# A nanobody against a Kribbella recombinase family protein

The surface this nanobody covers takes in the face of a helix, the strand that follows it, and a pair of arginines elsewhere in the chain. It belongs to a recombinase family protein from Kribbella, of which the sequence may be one domain.

Target: MTIIHGEIMEIKKPTRPFVAIYLRELKPMTASEMAHATSFLMTRARRRGFNPDEVEIFVEKLETAPAAFQKMADKLTERGERVMMIPSIKDLDGLGSPPLAVIEALTADRVEVLITGPVT

Starting nanobody: QVQLQESGGGLVQAGGSLRLSCKASGISVSDYVMTWYRQAPGKERELVALIARNGRTITVDSVKGRFTISRDNVQNTVYLEMNNLKPEDTAVYYCNAVDVNTHPEYWGQGTQVTVSS

Co-folded model of the target and the binder:
């Protein structure tokens, strides 16, 4: 943590990993279904050893531009260790490139992509 | 003409191992994102593993640590090494090649993997 105005000039290494979970609404979903999907993904992150405070969830709504993806990407590029978790490659639909092209770009940018499988 | 031919499937007991091969012709596997998918009866086809053109690999959580994808550019072949097989791995396994720039997509005919208890 770097605090410039607080007189702490020590540059702290991230003390814990950061995992970005990305979930795209692929079909209309109720608020309850969306809550279940995010709970499922958080559970999968915990099984991989991530604490809840090491995880940030980015949800892309069906009818919106991919603003959540852009916010997530911005946060990932600020990290030395870049980890992204998605249910399937279909969650990368609608980003202006085919999902596999997005996967290749992420891997070239040293993002580790974890695929959990479909939300159940 | 582009062809992907899967082989190496079969019947195996739980805990066993198989190595699937995907021999390509008409393309170079190093120019494509190569992917293994599988489809169990009554289920949708699902991604199992992929290898990007830069050689990085991704495996889905359910097979991570048990399955390994690799590529031999000289033999123009992609492999799926499957260890500690479980009955839920029973499916038809398909090889897929995608040119992410021009988006042609090619599929093999599939190879059956059956894991008995």
């Amino acid at each position: 943590m770097t605090i410039i105005h607080g007189e702490i000039m020590e540059i702290k290494k991230p003390t814990r990993p950061f995992v970005a979970i990305y979930l795209r609404e692929l079909k209309p979903m109720t608020a309850s279904e969306m809550a279940h999907a995010t709970s499922f993904l958080m559970t999968r992150a915990r099984r991989r050893g991530f604490n809840p405070d090491e995880v940030e969830i980015f949800v892309e709504k069906l009818e919106t531009a991919p603003a959540a993806f852009q916010k997530m990407a911005d946060k990932l590029t600020e990290r030395g260790e870049r980890v992204m978790m998605i249910p399937s490659i279909k969650d990368l639909d609608g980003l202006g490139s085919p999902p596999l092209a997005v996967i290749e770009a992420l891997t070239a940018d040293r993002v580790e992509v974890l695929i959990t499988g479909p939300v159940t | 003409q582009v062809q992907l031919q899967e082989s190496g499937g079969g019947l195996v007991q739980a805990g066993g191992s198989l190595r699937l091969s995907c021999k390509a012709s008409g393309i170079s596997v190093s120019d494509y994102v190569m992917t293994w998918y599988r489809q169990a009866p009554g289920k949708e086809r699902e991604l199992v593993a992929l290898i990007a053109r830069n050689g990085r690999t991704i495996t889905v959580d359910s097979v991570k640590g048990r399955f390994t994808i690799s590529r031999d550019n000289v033999q123009n072949t992609v492999y799926l090494e499957m260890n500690n097989l479980k009955p839920e791995d029973t499916a038809v396994y398909y090889c897929n090649a995608v040119d992410v720039n021009t988006h042609p997509e090619y599929w093999g005919q599939g190879t059956q993997v059956t894991v008995s208890s």

All structures and binding changes here are computed, not measured, and reflect how a prediction model judges each interface. Numbering runs sequentially along each chain, not by an antibody scheme. Substitutions are always in the nanobody, and the target's residues are marked as such. Each variant is made from, and compared with, the best design so far.

## The binding loops on the target helix

What do R56W and V100F do together? In CDR2, R56 rests against target T107 and hydrogen-bonds to its backbone. In CDR3, V100 lies on target L100 and A101.

Result: Predicted binding is much weaker, and the model cannot place the nanobody with confidence. Either aromatic side chain may be too bulky.

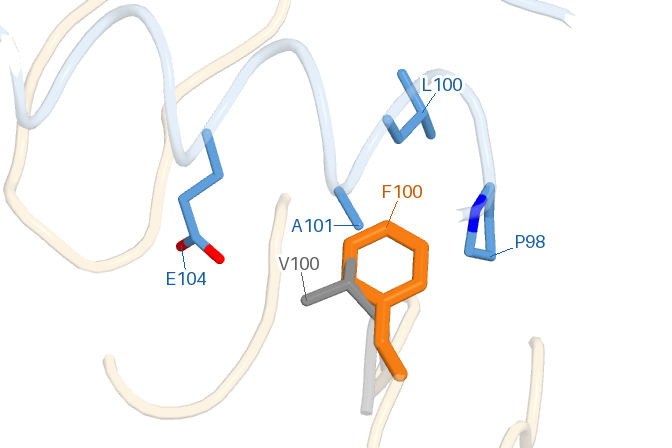
V100F near target P98, L100, A101 and E104, with the old side chain gray, the new one orange and target residues blue. These views use one predicted model apiece and draw its polar contacts as dashes; a bond that most other predictions lack is treated as absent in the text.

What about R56G with V100I, at the same positions facing target T107, L100 and A101?

Result: This variant ranks lower. G56 only grazes target T107, while I100 keeps the valine's partners and framework K64 reaches target L114. Losing the arginine's hold is a plausible cost, though the isoleucine may contribute.

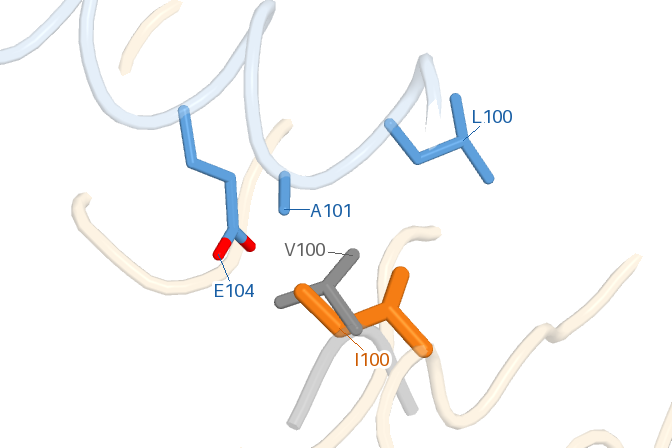
V100I beside target L100, A101 and E104.

L50 in CDR2 sits against target I103. How does L50F fare?

Result: Predicted affinity is lower. The ring spreads over target L100, I103 and E104, but the nanobody loses the N54 hydrogen bond to target T107, the I58 contact with target I103 and the K64 salt bridge to target E112. Its bulk probably displaces its neighbors.

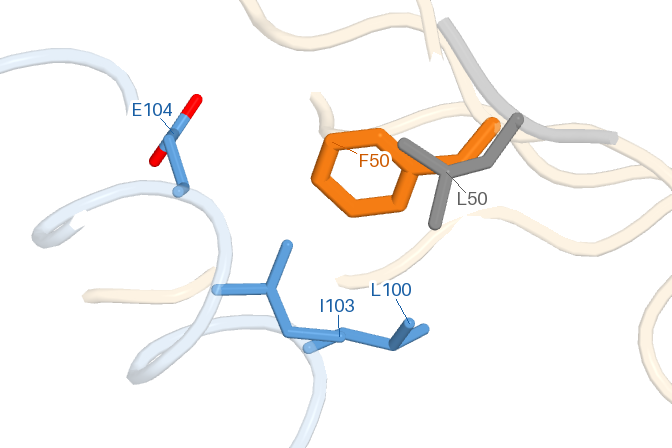
L50F beside target L100, I103 and E104.

What follows from R56Q with I58F? R56 holds target T107, and I58 nestles among target I103, V113 and I115, where helix meets strand.

Result: The pair comes out far behind in the prediction, with no reliable pose. A ring may crowd that hydrophobic groove, or glutamine may replace arginine poorly.

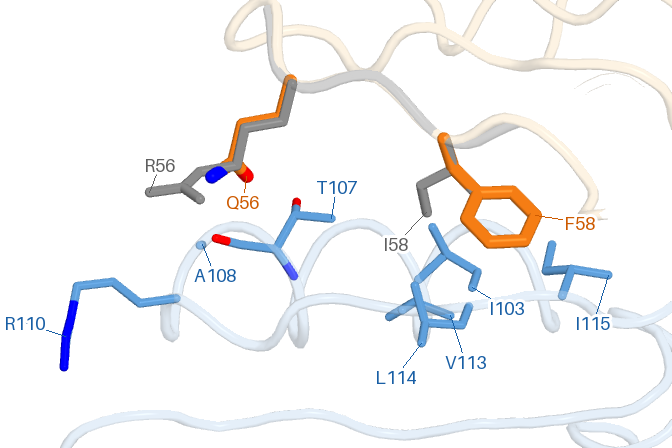
I58F and R56Q laid onto the earlier design's pose, near target I103, T107, V113 and I115.

V33 in CDR1 touches target L100 and E104, and V100 touches target L100 and A101. What happens with V33F and V100N?

Result: The variant ranks much lower. F33 keeps the valine's partners, but polar N100 makes no lasting contact. L50 slips off target I103, A52 leaves target E104, and R53 loses its backbone hydrogen bond there. New contacts from K64 to target R48 and from N101 to target P98 apparently cannot offset the loosened grip on the helix.

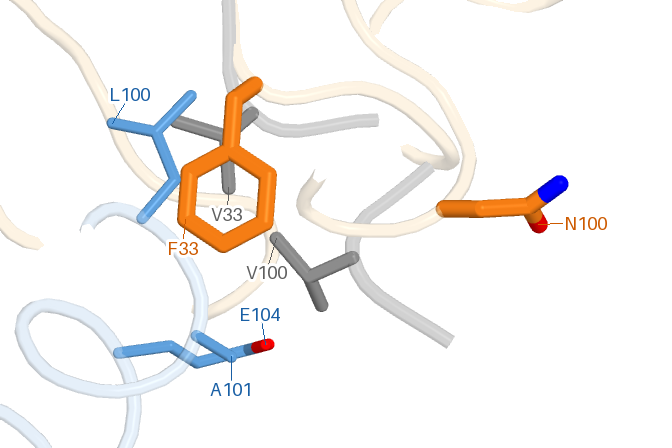
V33F and V100N beside target L100, A101 and E104.

N54 hydrogen-bonds to target T107. What is the effect of N54R?

Result: Predicted binding is about the same. R54 leans on target A108 instead, while A52 leaves target E104 and V100 leaves target L100. The asparagine's hydrogen bond seems dispensable.

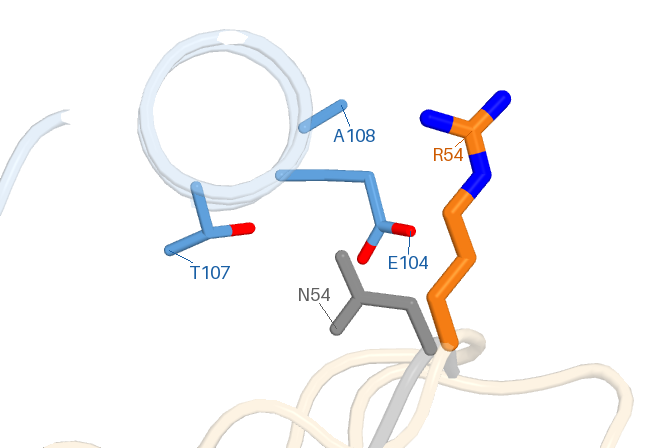
N54R near target E104, T107 and A108.

What does V100L alone do where valine covers target L100 and A101?

Result: Predicted affinity falls. Leucine keeps those partners and adds target E104, so the contacts do not explain the drop. The compact valine may simply fit better.

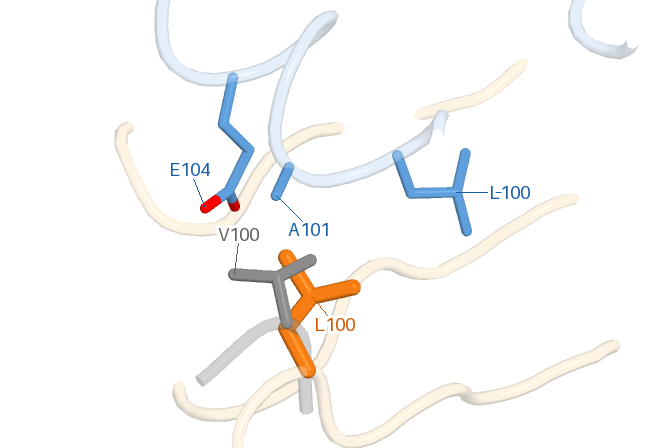
V100L beside target L100, A101 and E104.

## CDR2 between helix and strand

How do L50E and T59R fare together? L50 lies on target I103, while T59 has no consistent partner.

Result: Predicted binding is far weaker, and no dependable pose emerges. Burying a carboxylate against isoleucine is the likelier cause, although R59 is not tested separately.

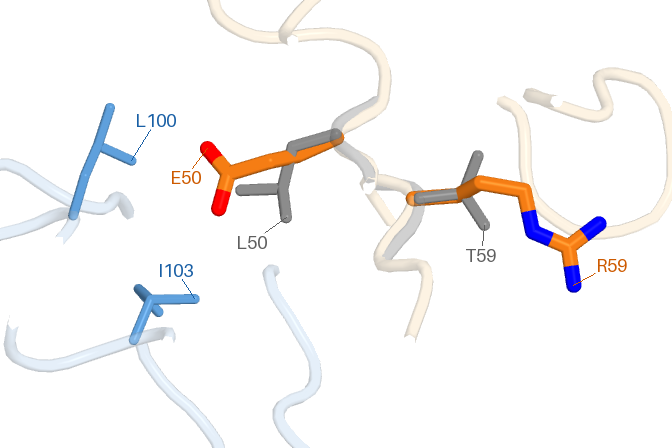
L50E and T59R laid onto the earlier design's pose, near target L100 and I103.

T35 in CDR1 brushes target L100, and I58 fills the space by target I103, V113 and I115. What about T35S with I58S?

Result: The variant comes out behind in the prediction. S35 remains marginal, and S58 trades hydrophobic packing for a hydrogen bond to the backbone of target V113, probably a poor exchange. K64 gains target R48 but loses target E112, V100 gains target E104, and A52 and N54 lose their holds on the helix.

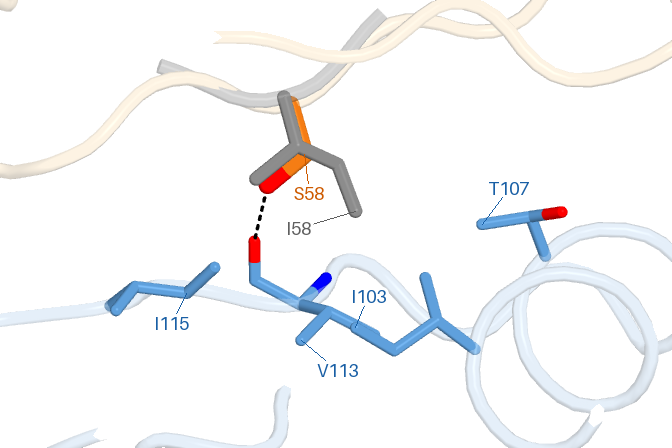
I58S among target I103, T107, V113 and I115.

What do R53I and R56Y do? R53 meets target E104 through packing, a salt bridge and a backbone hydrogen bond, and R56 both packs against and hydrogen-bonds to target T107.

Result: The variant ranks lower. I53 keeps all but the salt bridge, and Y56 keeps only the packing. V33 and A52 also leave target E104, and K64 loses target E112. Weakened polar pairing may contribute, but neither substitution is isolated.

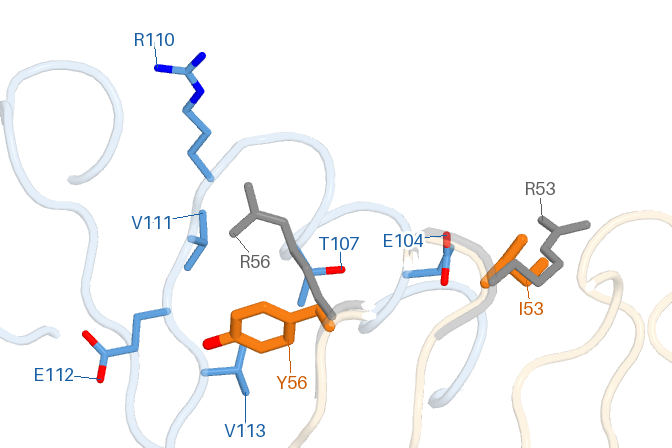
R56Y and R53I near target E104, T107 and V111 to V113.

## CDR3 and its neighbors at the start of the helix

V98 in CDR3 touches target L100. What does V98L do?

Result: Predicted binding is stronger, and this becomes the best design so far. L98 covers both target L100 and A101, and V100 gains target E104. The longer hydrophobic reach appears to outweigh contacts lost from A52 to target E104, N54 to target T107 and I58 to target I103.

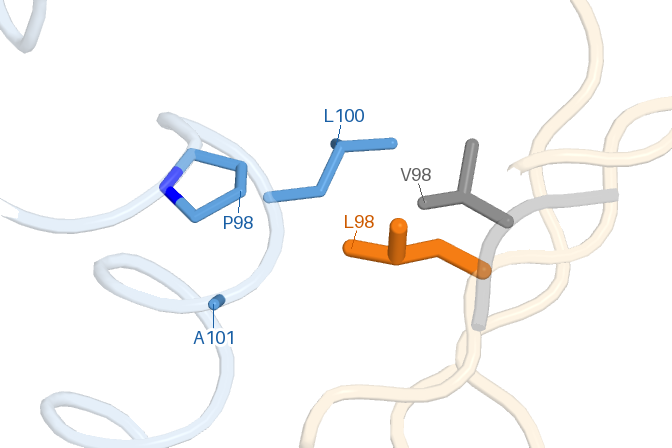
V98L beside target P98, L100 and A101.

L98 now spans target L100 and A101, and V100 meets target A101 and E104. How do L98I and V100I fare?

Result: Predicted affinity is much lower. I100 keeps its partners, but I98 loses target A101. Isoleucine branches close to the backbone, as valine does, and may lack leucine's reach, though the added bulk at position 100 could also matter.

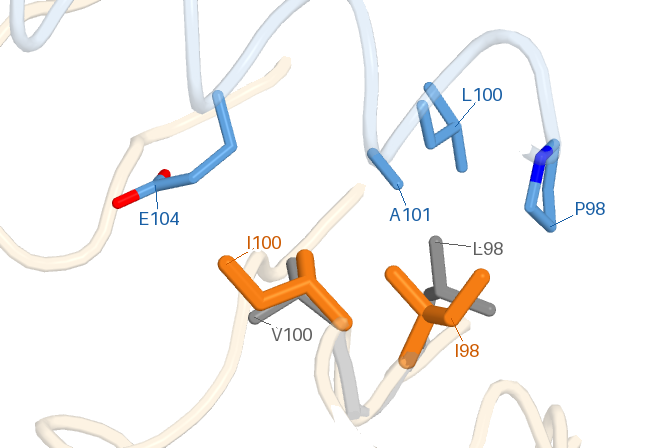
V100I and L98I near target P98, L100, A101 and E104.

What follows from L50I with N96E? L50 contacts target I103, and N96 in CDR3 skims target L100.

Result: The pair ranks lower. I50 adds target L100 to its contact with target I103, while E96 remains peripheral. The contacts show no clear cause, but a charge beside this hydrophobic patch could be costly.

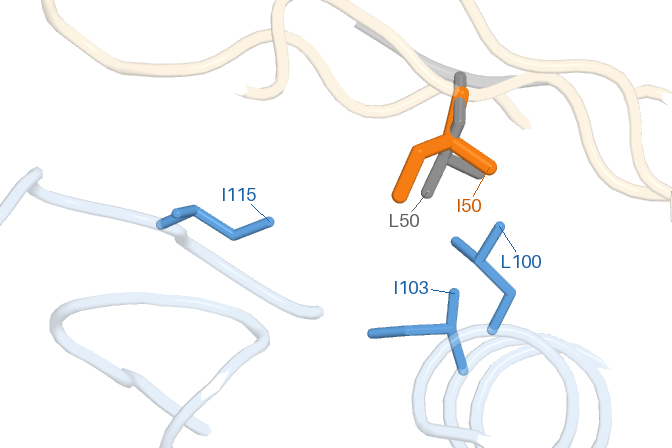
L50I near target L100, I103 and I115.

A52 lightly touches target E104 and T107, and L98 lies over target L100 and A101. What happens with A52R and L98Y?

Result: This variant falls far behind in the prediction, and its placement is uncertain. Both side chains grow close to the helix, so either could obstruct it.

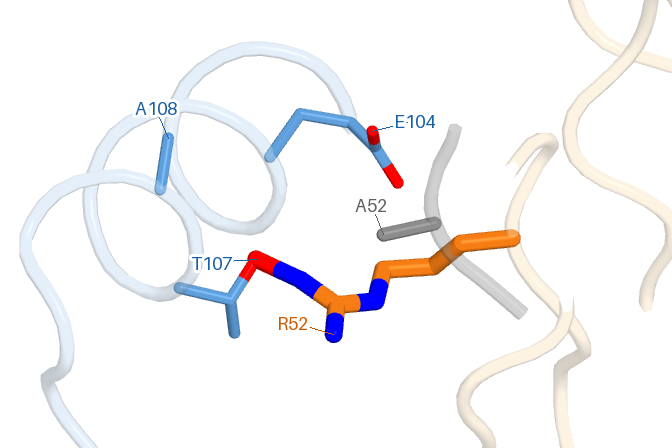
A52R near target E104, T107 and A108.

## CDR2 and the edges of the helix face

What do R53L and N54R do together? R53 has its salt bridge, packing and backbone hydrogen bond with target E104, while N54 now only grazes target E104, T107 and A108.

Result: Predicted affinity is higher, and both substitutions carry forward. L53 keeps the packing and backbone bond, R54 brushes target A108, and L98 gains target P98. The salt bridge from position 53 evidently is not essential. Leucine may pack better there, but N54R was neutral only in an earlier design, so the credit stays with the pair.

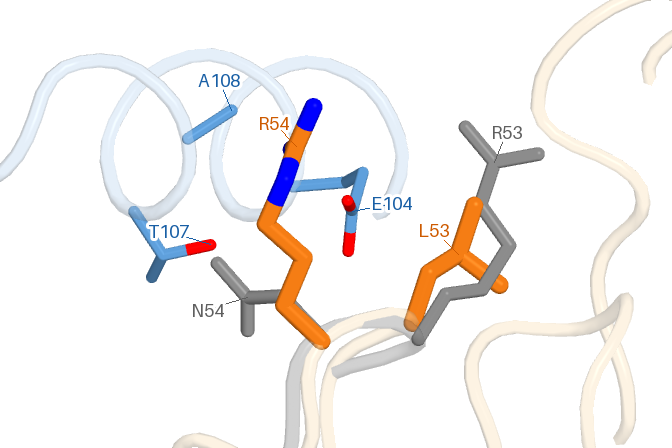
R53L and N54R near target E104, T107 and A108.

How does L50I fare with P104A? L50 rests on target I103, and P104 in CDR3 makes no steady contact.

Result: The variant comes out ahead in the prediction and is the new best design so far. I50 again spans target L100 and I103, K64 gains target R48, and L98 loses target P98. A104 stays clear of the target, so any effect is probably through loop shape. The contrast casts suspicion on N96E earlier, although the surrounding design also differs.

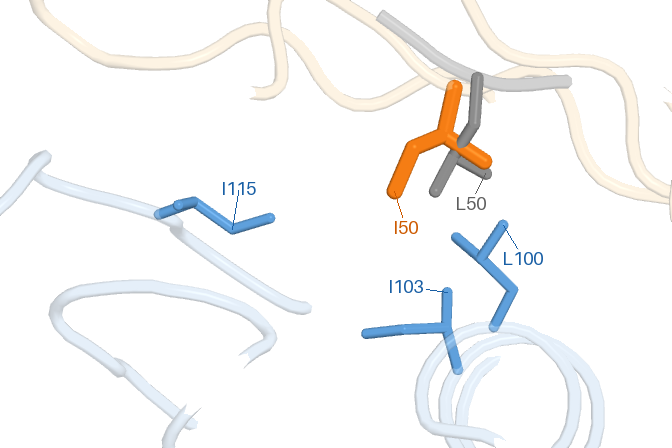
L50I beside target L100, I103 and I115.

V33 rests on target E104, and N96 skims target L100. What about V33A with N96R?

Result: Predicted binding is weaker. R96 and T35 now press on target L100, but A33 scarcely reaches target E104. Lost packing or a charge near the hydrophobic patch could be responsible.

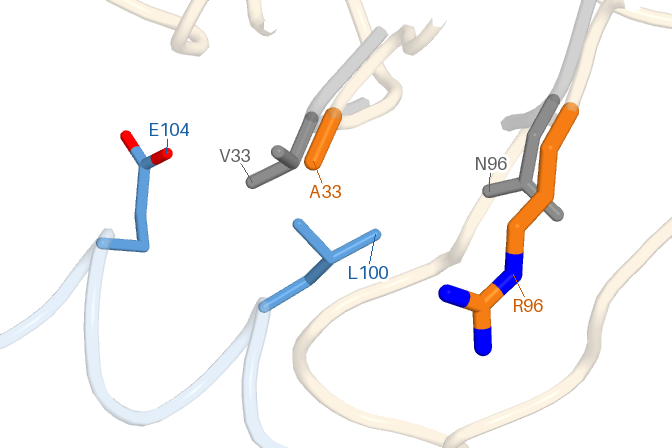
V33A and N96R beside target L100 and E104.

R56 now simply lies against target T107. What does R56K do?

Result: The variant ranks about the same, so arginine stays. Lysine keeps the contact, suggesting that either long, positive side chain serves.

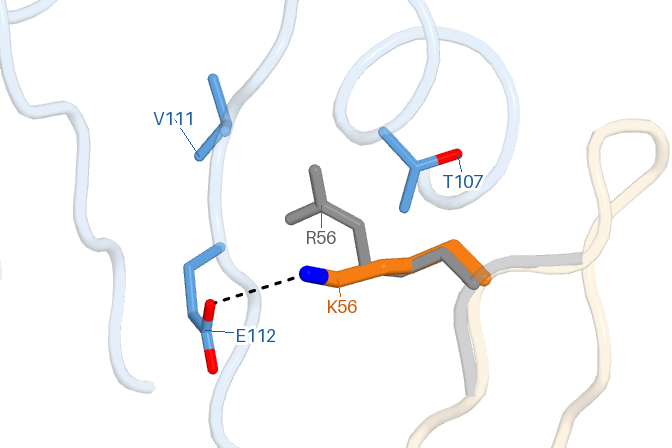
R56K near target T107, V111 and E112.

## What this target wants from a binder

The best design overall carries L50I, R53L, N54R, V98L and P104A. It ranks far higher than the start, and its predicted interface is confident.

Final nanobody: QVQLQESGGGLVQAGGSLRLSCKASGISVSDYVMTWYRQAPGKERELVAIIALRGRTITVDSVKGRFTISRDNVQNTVYLEMNNLKPEDTAVYYCNALDVNTHAEYWGQGTQVTVSS

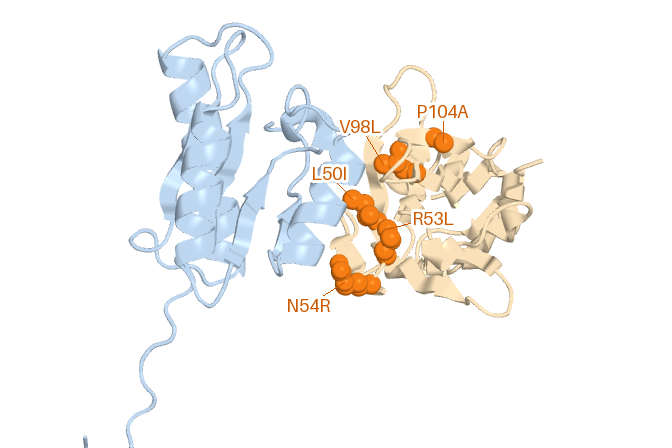
The final complex, with the target pale blue, the nanobody pale orange and side chains that differ from the start as orange spheres.

The predictions favor closely fitted aliphatic side chains over target L100, A101, I103, V113 and I115. Leucine at nanobody position 98 is the only improvement shown in isolation. Around it, the favored design has isoleucine at 50 and 58 and valine at 33 and 100.

Farther along the helix, the predictions favor a small residue at 52 and arginine or lysine at 56, both against target T107. L53 packs on target E104 and bonds to it through the backbone, while R54 supplies the salt bridge in the final model.

The framework contacts are untested but worth preserving. L47 meets target I89, V60 meets target I115, and E44 pairs with target K90. D61 forms salt bridges with target R44 and R48 and a backbone hydrogen bond with target I115.

The predictions argue against aromatic rings at the tested interface positions, enlarging V100, shrinking V33 or I58, and placing charges at 50 or 96, although most of these warnings come from paired substitutions. On this surface they favor a close fit over extra bulk, even when that bulk touches more of the target.